# Mutating a minibinder against a DUF305 protein

A glutamate, with alanines and isoleucines around it, sits in the middle of a helical site on our target, a DUF305 domain-containing protein from Alphaproteobacteria. A 90-residue minibinder meets this site with two helices and its N-terminal loop.

Target sequence: MRPFSLALLCCLPTLPVFAETMDHTAHQAPVSEASQAYLDASAAMHEQMDQKLTGNPDVDFIRGMIPHHQGAVAMAQAVLKYGSDPEVRKLAQGVIAAQEAEIAWMTNWLANQDEKPMN

Starting binder: QGISEKELSRRLGNVFDAAMSMEDEPRKEQEEYLLNAGRPWMTALGFSEKEQEEVIAEMKKIMKEMAGEEPEVWIKAVLQELKDAIMAKQ

This is the structural model for those sequences.
């Protein structure tokens, strides 16, 4: 009679099976570098667009559109780094050229408003 | 007034990087990209059509003069001409 041998056999094999179903290391798969770049661009854009409004709709448009355009440029840079479709790459190159020029316009326009203290 | 030289360099630096990303394209495509990129910049910053054509002509002259140079060198020179024109306009 070997009762302790039976108890040892029954306890050990069944516990690992139930413990495996409670995998505490079940993490989401890491996002790719490309996906992370898009997430980072989106987060930075939203943070910078979350500005207190002045109540001047022209100023508020420009102040919001600068970070919006910077986010679009960041996404275009990401697809040029990680993407491979030649037509999408061409679109992204065009986005950078056009939106950097608009950022320059908006930055210049905004600077001229700071130099007009008269209403 | 206007856009600072530092901010302009930052904006044109992103255009430089985009042009350099055309590594698999013939040089003619990089040239066309930069010429097409320059027009919205000049329009945005108040250049007349005549002023734009003068800057485009100088950019093309630089491209021709630097036909034997590596892209990093000639693209930078072309964008420096655009930058100089913008700074002088202000």
């Amino acid at each position: 009679m070997r009762p302790f041998s039976l108890a040892l056999l029954c306890c050990l094999p069944t516990l690992p099976v139930f413990a495996e179903t409670m995998d505490h290391t079940a993490h989401q798969a890491p996002v790719s570098e490309a996906s992370q770049a898009y997430l980072d661009a989106s987060a930075a854009m939203h943070e910078q667009m979350d500005q207190k409004l002045t109540g001047n709709p022209d100023v508020d448009f420009i102040r919001g559109m600068i970070p919006h355009h910077q986010g679009a440029v960041a996404m275009a840079q990401a697809v040029l780094k990680y993407g491979s479709d030649p037509e999408v790459r061409k679109l992204a190159q065009g986005v950078i050229a056009a939106q950097e020029a608009e950022i320059a316009w908006m930055t210049n326009w905004l600077a001229n408003q700071d130099e007009k203290p008269m209403n | 007034q206007g856009i600072s030289e530092k901010e302009l360099s930052r904006r044109l630096g992103n255009v430089f990087d985009a042009a350099m990303s055309m590594e698999d394209e013939p040089r003619k495509e990089q040239e066309e990209y930069l010429l097409n990129a320059g027009r919205p910049w000049m329009t945005a910053l108040g250049f007349s059509e005549k002023e734009q054509e003068e800057v485009i002509a100088e950019m093309k002259k630089i491209m021709k003069e630097m036909a034997g140079e590596e892209p990093e060198v000639w693209i930078k020179a072309v964008l420096q001409e655009l930058k100089d024109a913008i700074m002088a306009k202000q």

All structures and outcomes here are computed, and none has been checked by experiment. Each mutant is made from, and compared with, the incumbent, the best design so far. Residues cited with numbers up to 45 are the binder's, and those from 70 onward are the target's.

## R to L at position 11

R11, on the first helix, lies against the target's I103 and forms a salt bridge with E100. What does R to L at position 11 do?

It is predicted to destabilize the complex, and no reliable pose emerges. Leucine cannot pair with E100's charge, which probably explains the loss.

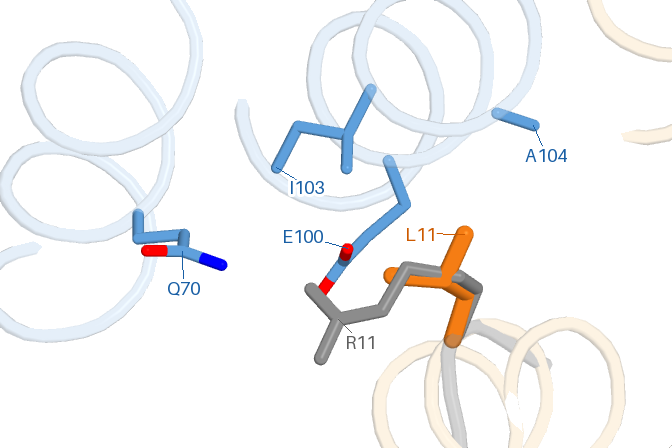
R to L at position 11, with the old side chain gray, the new one orange, and target residues Q70, E100, I103 and A104 blue. Dashes in these pictures mark polar contacts in a single prediction; the text follows the consensus of the predictions, so the two can differ.

## N to E at position 14 and L to E at position 45

N14 hydrogen-bonds to the target's Q77 and E100, while L45 rests on A104. What if both become glutamate?

The mutant is far less likely to bind, by the model, and its placement is uncertain. Repulsion from E100 or a lost nonpolar contact could be responsible, but the pair does not separate them.

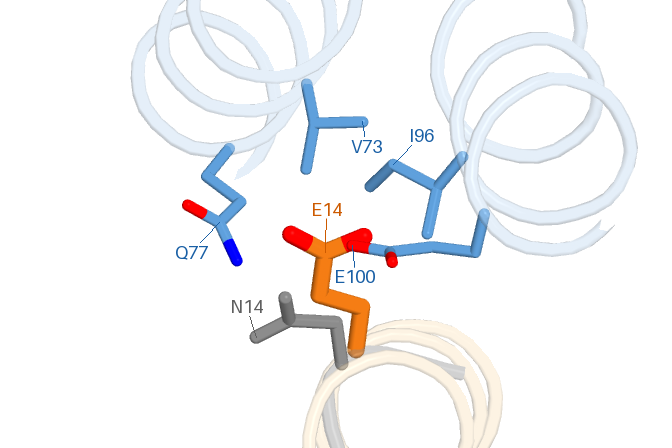
N to E at position 14, laid onto the incumbent's pose near Q77 and E100.

## W to N at position 41

On the second helix, W41 covers the target's E100, A101 and A104. How does W to N at position 41 fare?

The mutation is predicted to be very harmful, leaving no dependable pose. Small, polar asparagine presumably cannot cover the alanines as a ring does.

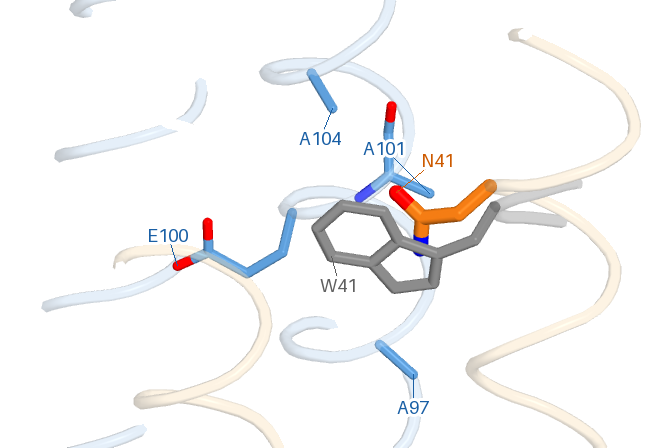
W to N at position 41, laid onto the incumbent's pose near E100, A101 and A104.

## E to M at position 7

E7 only grazes the target's I103 and T107. Does E to M at position 7 matter?

It is predicted to be harmless, and the incumbent stays. Methionine settles against T107, a contact that apparently adds little.

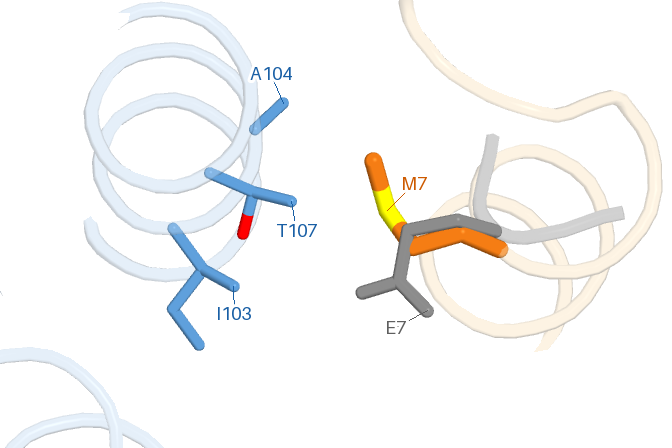
E to M at position 7, beside I103, A104 and T107.

## A to M at position 44

A44 touches the target's W105. What comes of the longer side chain in A to M at position 44?

By the model, binding is about as likely as before, so alanine remains. Methionine reaches A101 and E102 as well as W105, a reminder that more contact need not improve a design.

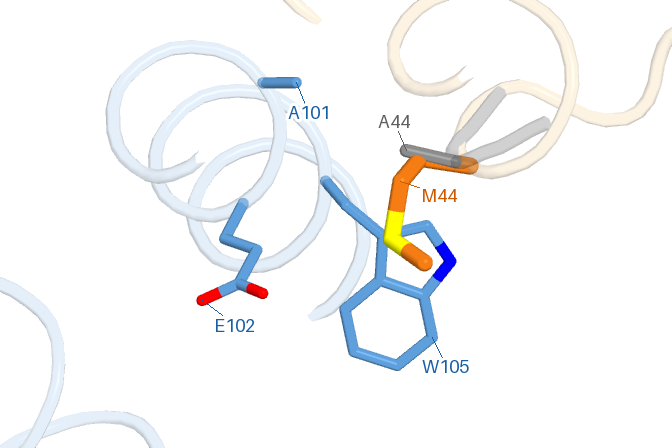
A to M at position 44, beside A101, E102 and W105.

## A to L at position 18

A18 sits against the target's I96. What comes of the longer side chain in A to L at position 18?

This is predicted to destabilize the complex severely. No convincing pose results, perhaps because the helices approach too closely here to admit leucine.

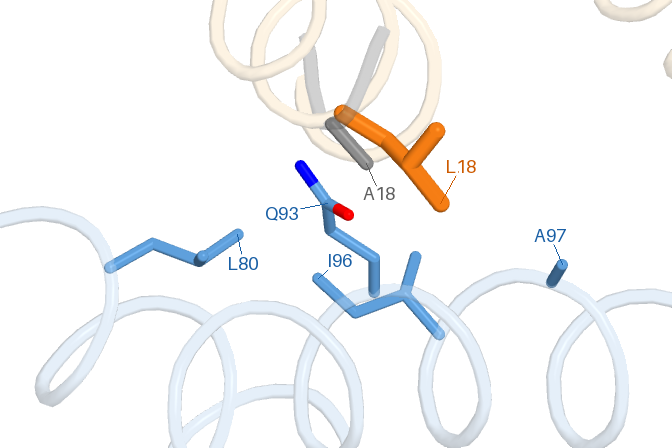
A to L at position 18, near L80, Q93, I96 and A97.

## Q to K at position 1 and I to L at position 3

In the loop, Q1 hydrogen-bonds to the target's E115 and I3 touches A104. What follows from Q to K at position 1 with I to L at position 3?

The pair is predicted to be helpful, and this mutant becomes the incumbent. K1 merely brushes N112, while L3 meets both A104 and T107. Leucine may fit the surface better, though neither mutation is tested alone.

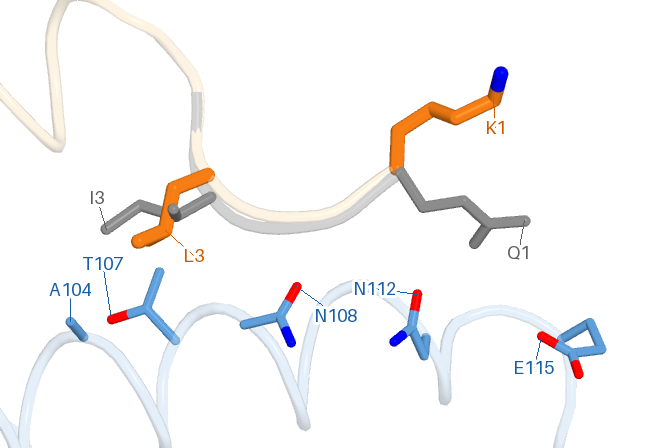
Q to K at position 1 and I to L at position 3, near A104, T107, N112 and E115.

## V to S at position 15 and Y to F at position 33

V15 leans on the target's E100. Y33 lies over Q93 and A97 and hydrogen-bonds to the Q93 backbone. How do V to S at position 15 and Y to F at position 33 fare together?

By the model, binding becomes much less likely, with no settled pose. Serine offers less nonpolar surface and phenylalanine lacks the bonding hydroxyl, so either or both may be at fault.

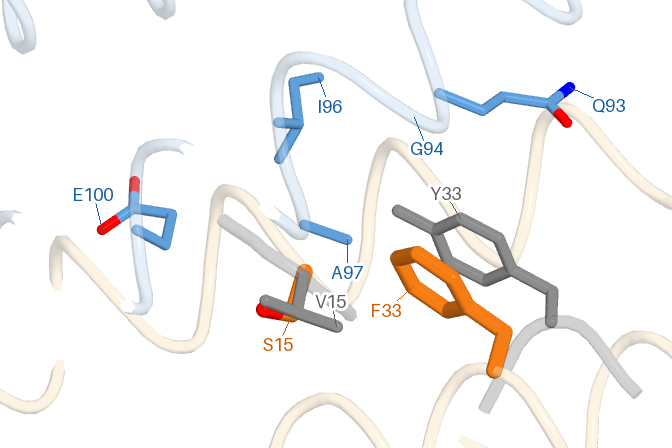
V to S at position 15 and Y to F at position 33, near Q93, A97 and E100.

## W to F at position 41

W41 spans the target's E100, A101 and A104. What does W to F at position 41 do?

It is predicted to stabilize the complex greatly and is carried forward. Phenylalanine touches the same residues, so the contacts alone do not explain the gain. Given the asparagine result, the patch may favor a nonpolar ring, with a compact one fitting best.

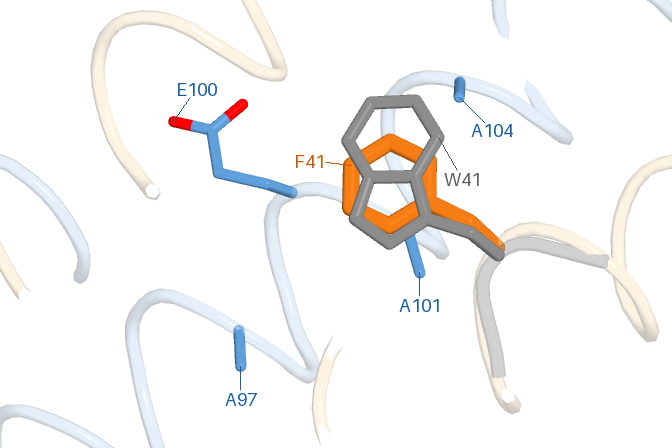
W to F at position 41, facing A97, E100, A101 and A104.

## L to I at position 45

In the incumbent, L45 rests against the target's N108. Does an exchange of isomers, L to I at position 45, register?

The mutation is predicted to be harmful. Isoleucine keeps no lasting contact with the target, possibly because branching nearer the backbone changes its reach.

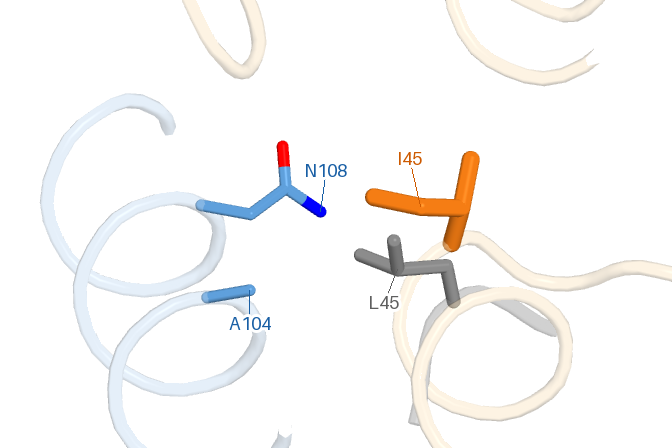
L to I at position 45, near A104 and N108.

## L to E at position 3

L3 now lies along the target's A104, T107 and N108, with a backbone hydrogen bond to N108. What happens with L to E at position 3?

This mutant is far less likely to bind, by the model. E3 retains only A104. Elsewhere, R11 gains a hydrogen bond to T107 and L45 meets A104, but E7 leaves T107 and V15 leaves E100. The loop seems to need a nonpolar anchor.

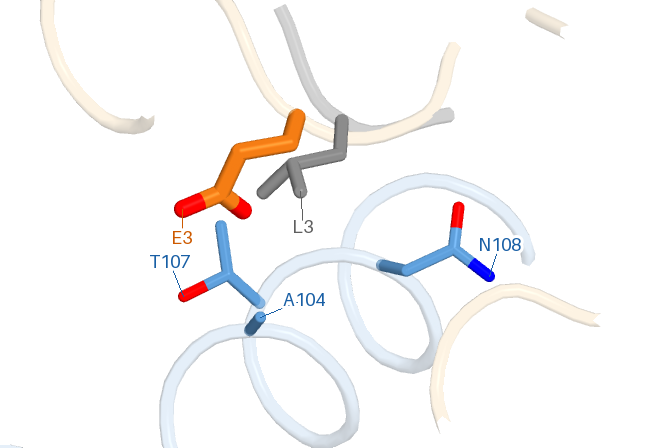
L to E at position 3, beside A104, T107 and N108.

## S to K at position 21

S21 touches the target's L80, hydrogen-bonds to Q93 and makes a backbone hydrogen bond with R89. How does S to K at position 21 play out?

It is predicted to destabilize the complex. Lysine keeps the L80 and R89 contacts but drops the bond to Q93. A new backbone hydrogen bond between A18 and Q93 apparently fails to compensate.

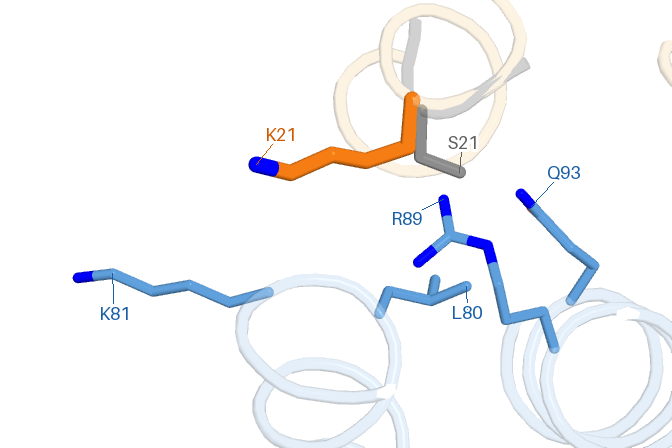
S to K at position 21, among L80, K81, R89 and Q93.

## P to L at position 40

P40, in the second helix, contacts the target's A101. What is the effect of P to L at position 40?

Binding becomes more likely, by the model, and the mutant takes over as incumbent. Leucine lies on A97 and A98 instead. It may cover these alanines well, and replacing proline may also steady the helix.

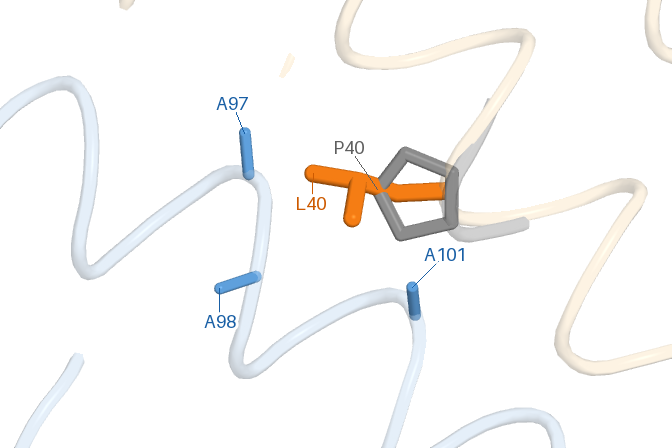
P to L at position 40, facing A97, A98 and A101.

## A to L at position 44

A44 still rests on the target's W105. What does A to L at position 44 bring?

It is predicted to be harmless but is not kept. Leucine adds A101, E102 and a backbone hydrogen bond with W105, while R11 gains A104 and L3 loses T107. As with methionine, bulk seems tolerated without reward.

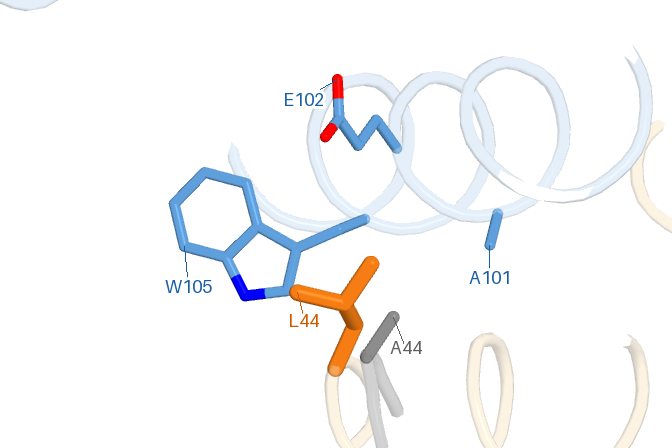
A to L at position 44, beside A101, E102 and W105.

## K to N at position 1 and L to I at position 3

K1 now touches the target's E115, and L3 spans A104, T107 and N108. What about K to N at position 1 with L to I at position 3?

Predicted stability is essentially unchanged, and the incumbent stands. N1 touches A111 and hydrogen-bonds to its backbone, while I3 keeps A104 and the backbone bond with N108. The new bond might offset the reduced packing.

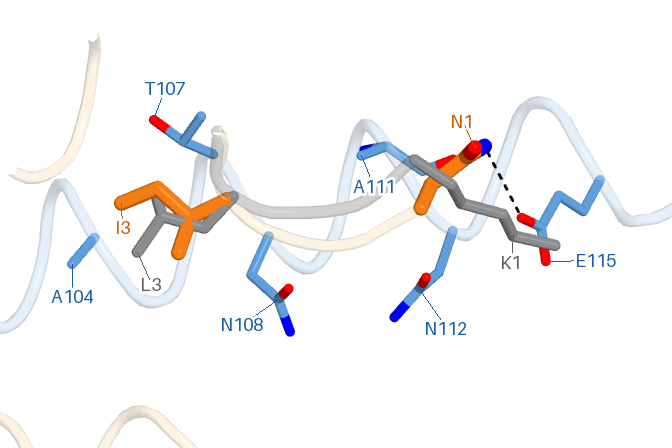
K to N at position 1 and L to I at position 3, near A104, N108, A111 and E115.

## A to R at position 18 and E to G at position 25

A18 contacts the target's I96, and E25, in a loop, scarcely reaches Q93. What results from A to R at position 18 with E to G at position 25?

Together they are predicted to be very harmful, and the binder cannot be placed reliably. Crowding by arginine would fit the leucine result at position 18, although glycine may contribute.

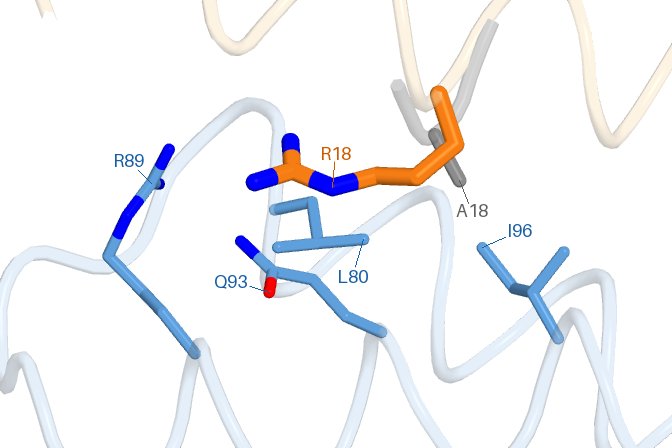
A to R at position 18, near L80, R89, Q93 and I96.

## The final design and what the target wants

The best design carries Q to K at position 1, I to L at position 3, P to L at position 40 and W to F at position 41. By the model, it is far more likely to bind than the start, and its interface is predicted with confidence.

Final binder: KGLSEKELSRRLGNVFDAAMSMEDEPRKEQEEYLLNAGRLFMTALGFSEKEQEEVIAEMKKIMKEMAGEEPEVWIKAVLQELKDAIMAKQ

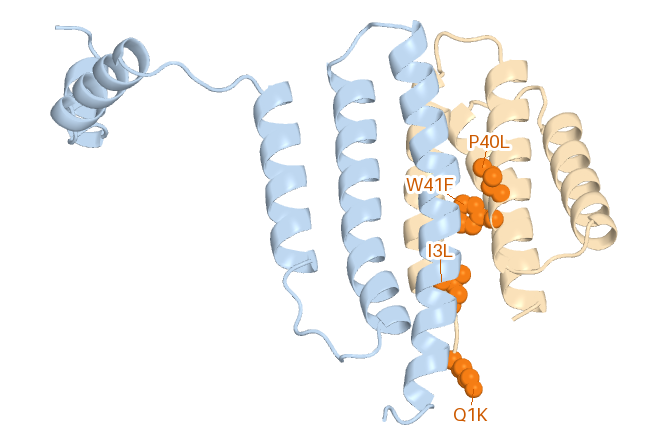
The final complex, with the target pale blue, the binder pale orange and side chains that differ from the start as orange spheres.

The predictions favor nonpolar cover for the target's alanine-rich face: phenylalanine at binder position 41 and leucine at 40, 45 and 3, where isoleucine also serves alongside N1. They favor polar partners too, with R11 and N14 at the target's E100 and S21 at its Q93. Position 18 does best small, and V15 and Y33 are worth keeping, although they and N14 are tested only in pairs.

Positions 7 and 44 accept the replacements tried without predicted gain. The changes to avoid, by the model, are bulk at 18, a small polar residue at 41, negative charge at 3 or at 14 and 45 together, and loss of the salt bridge to E100.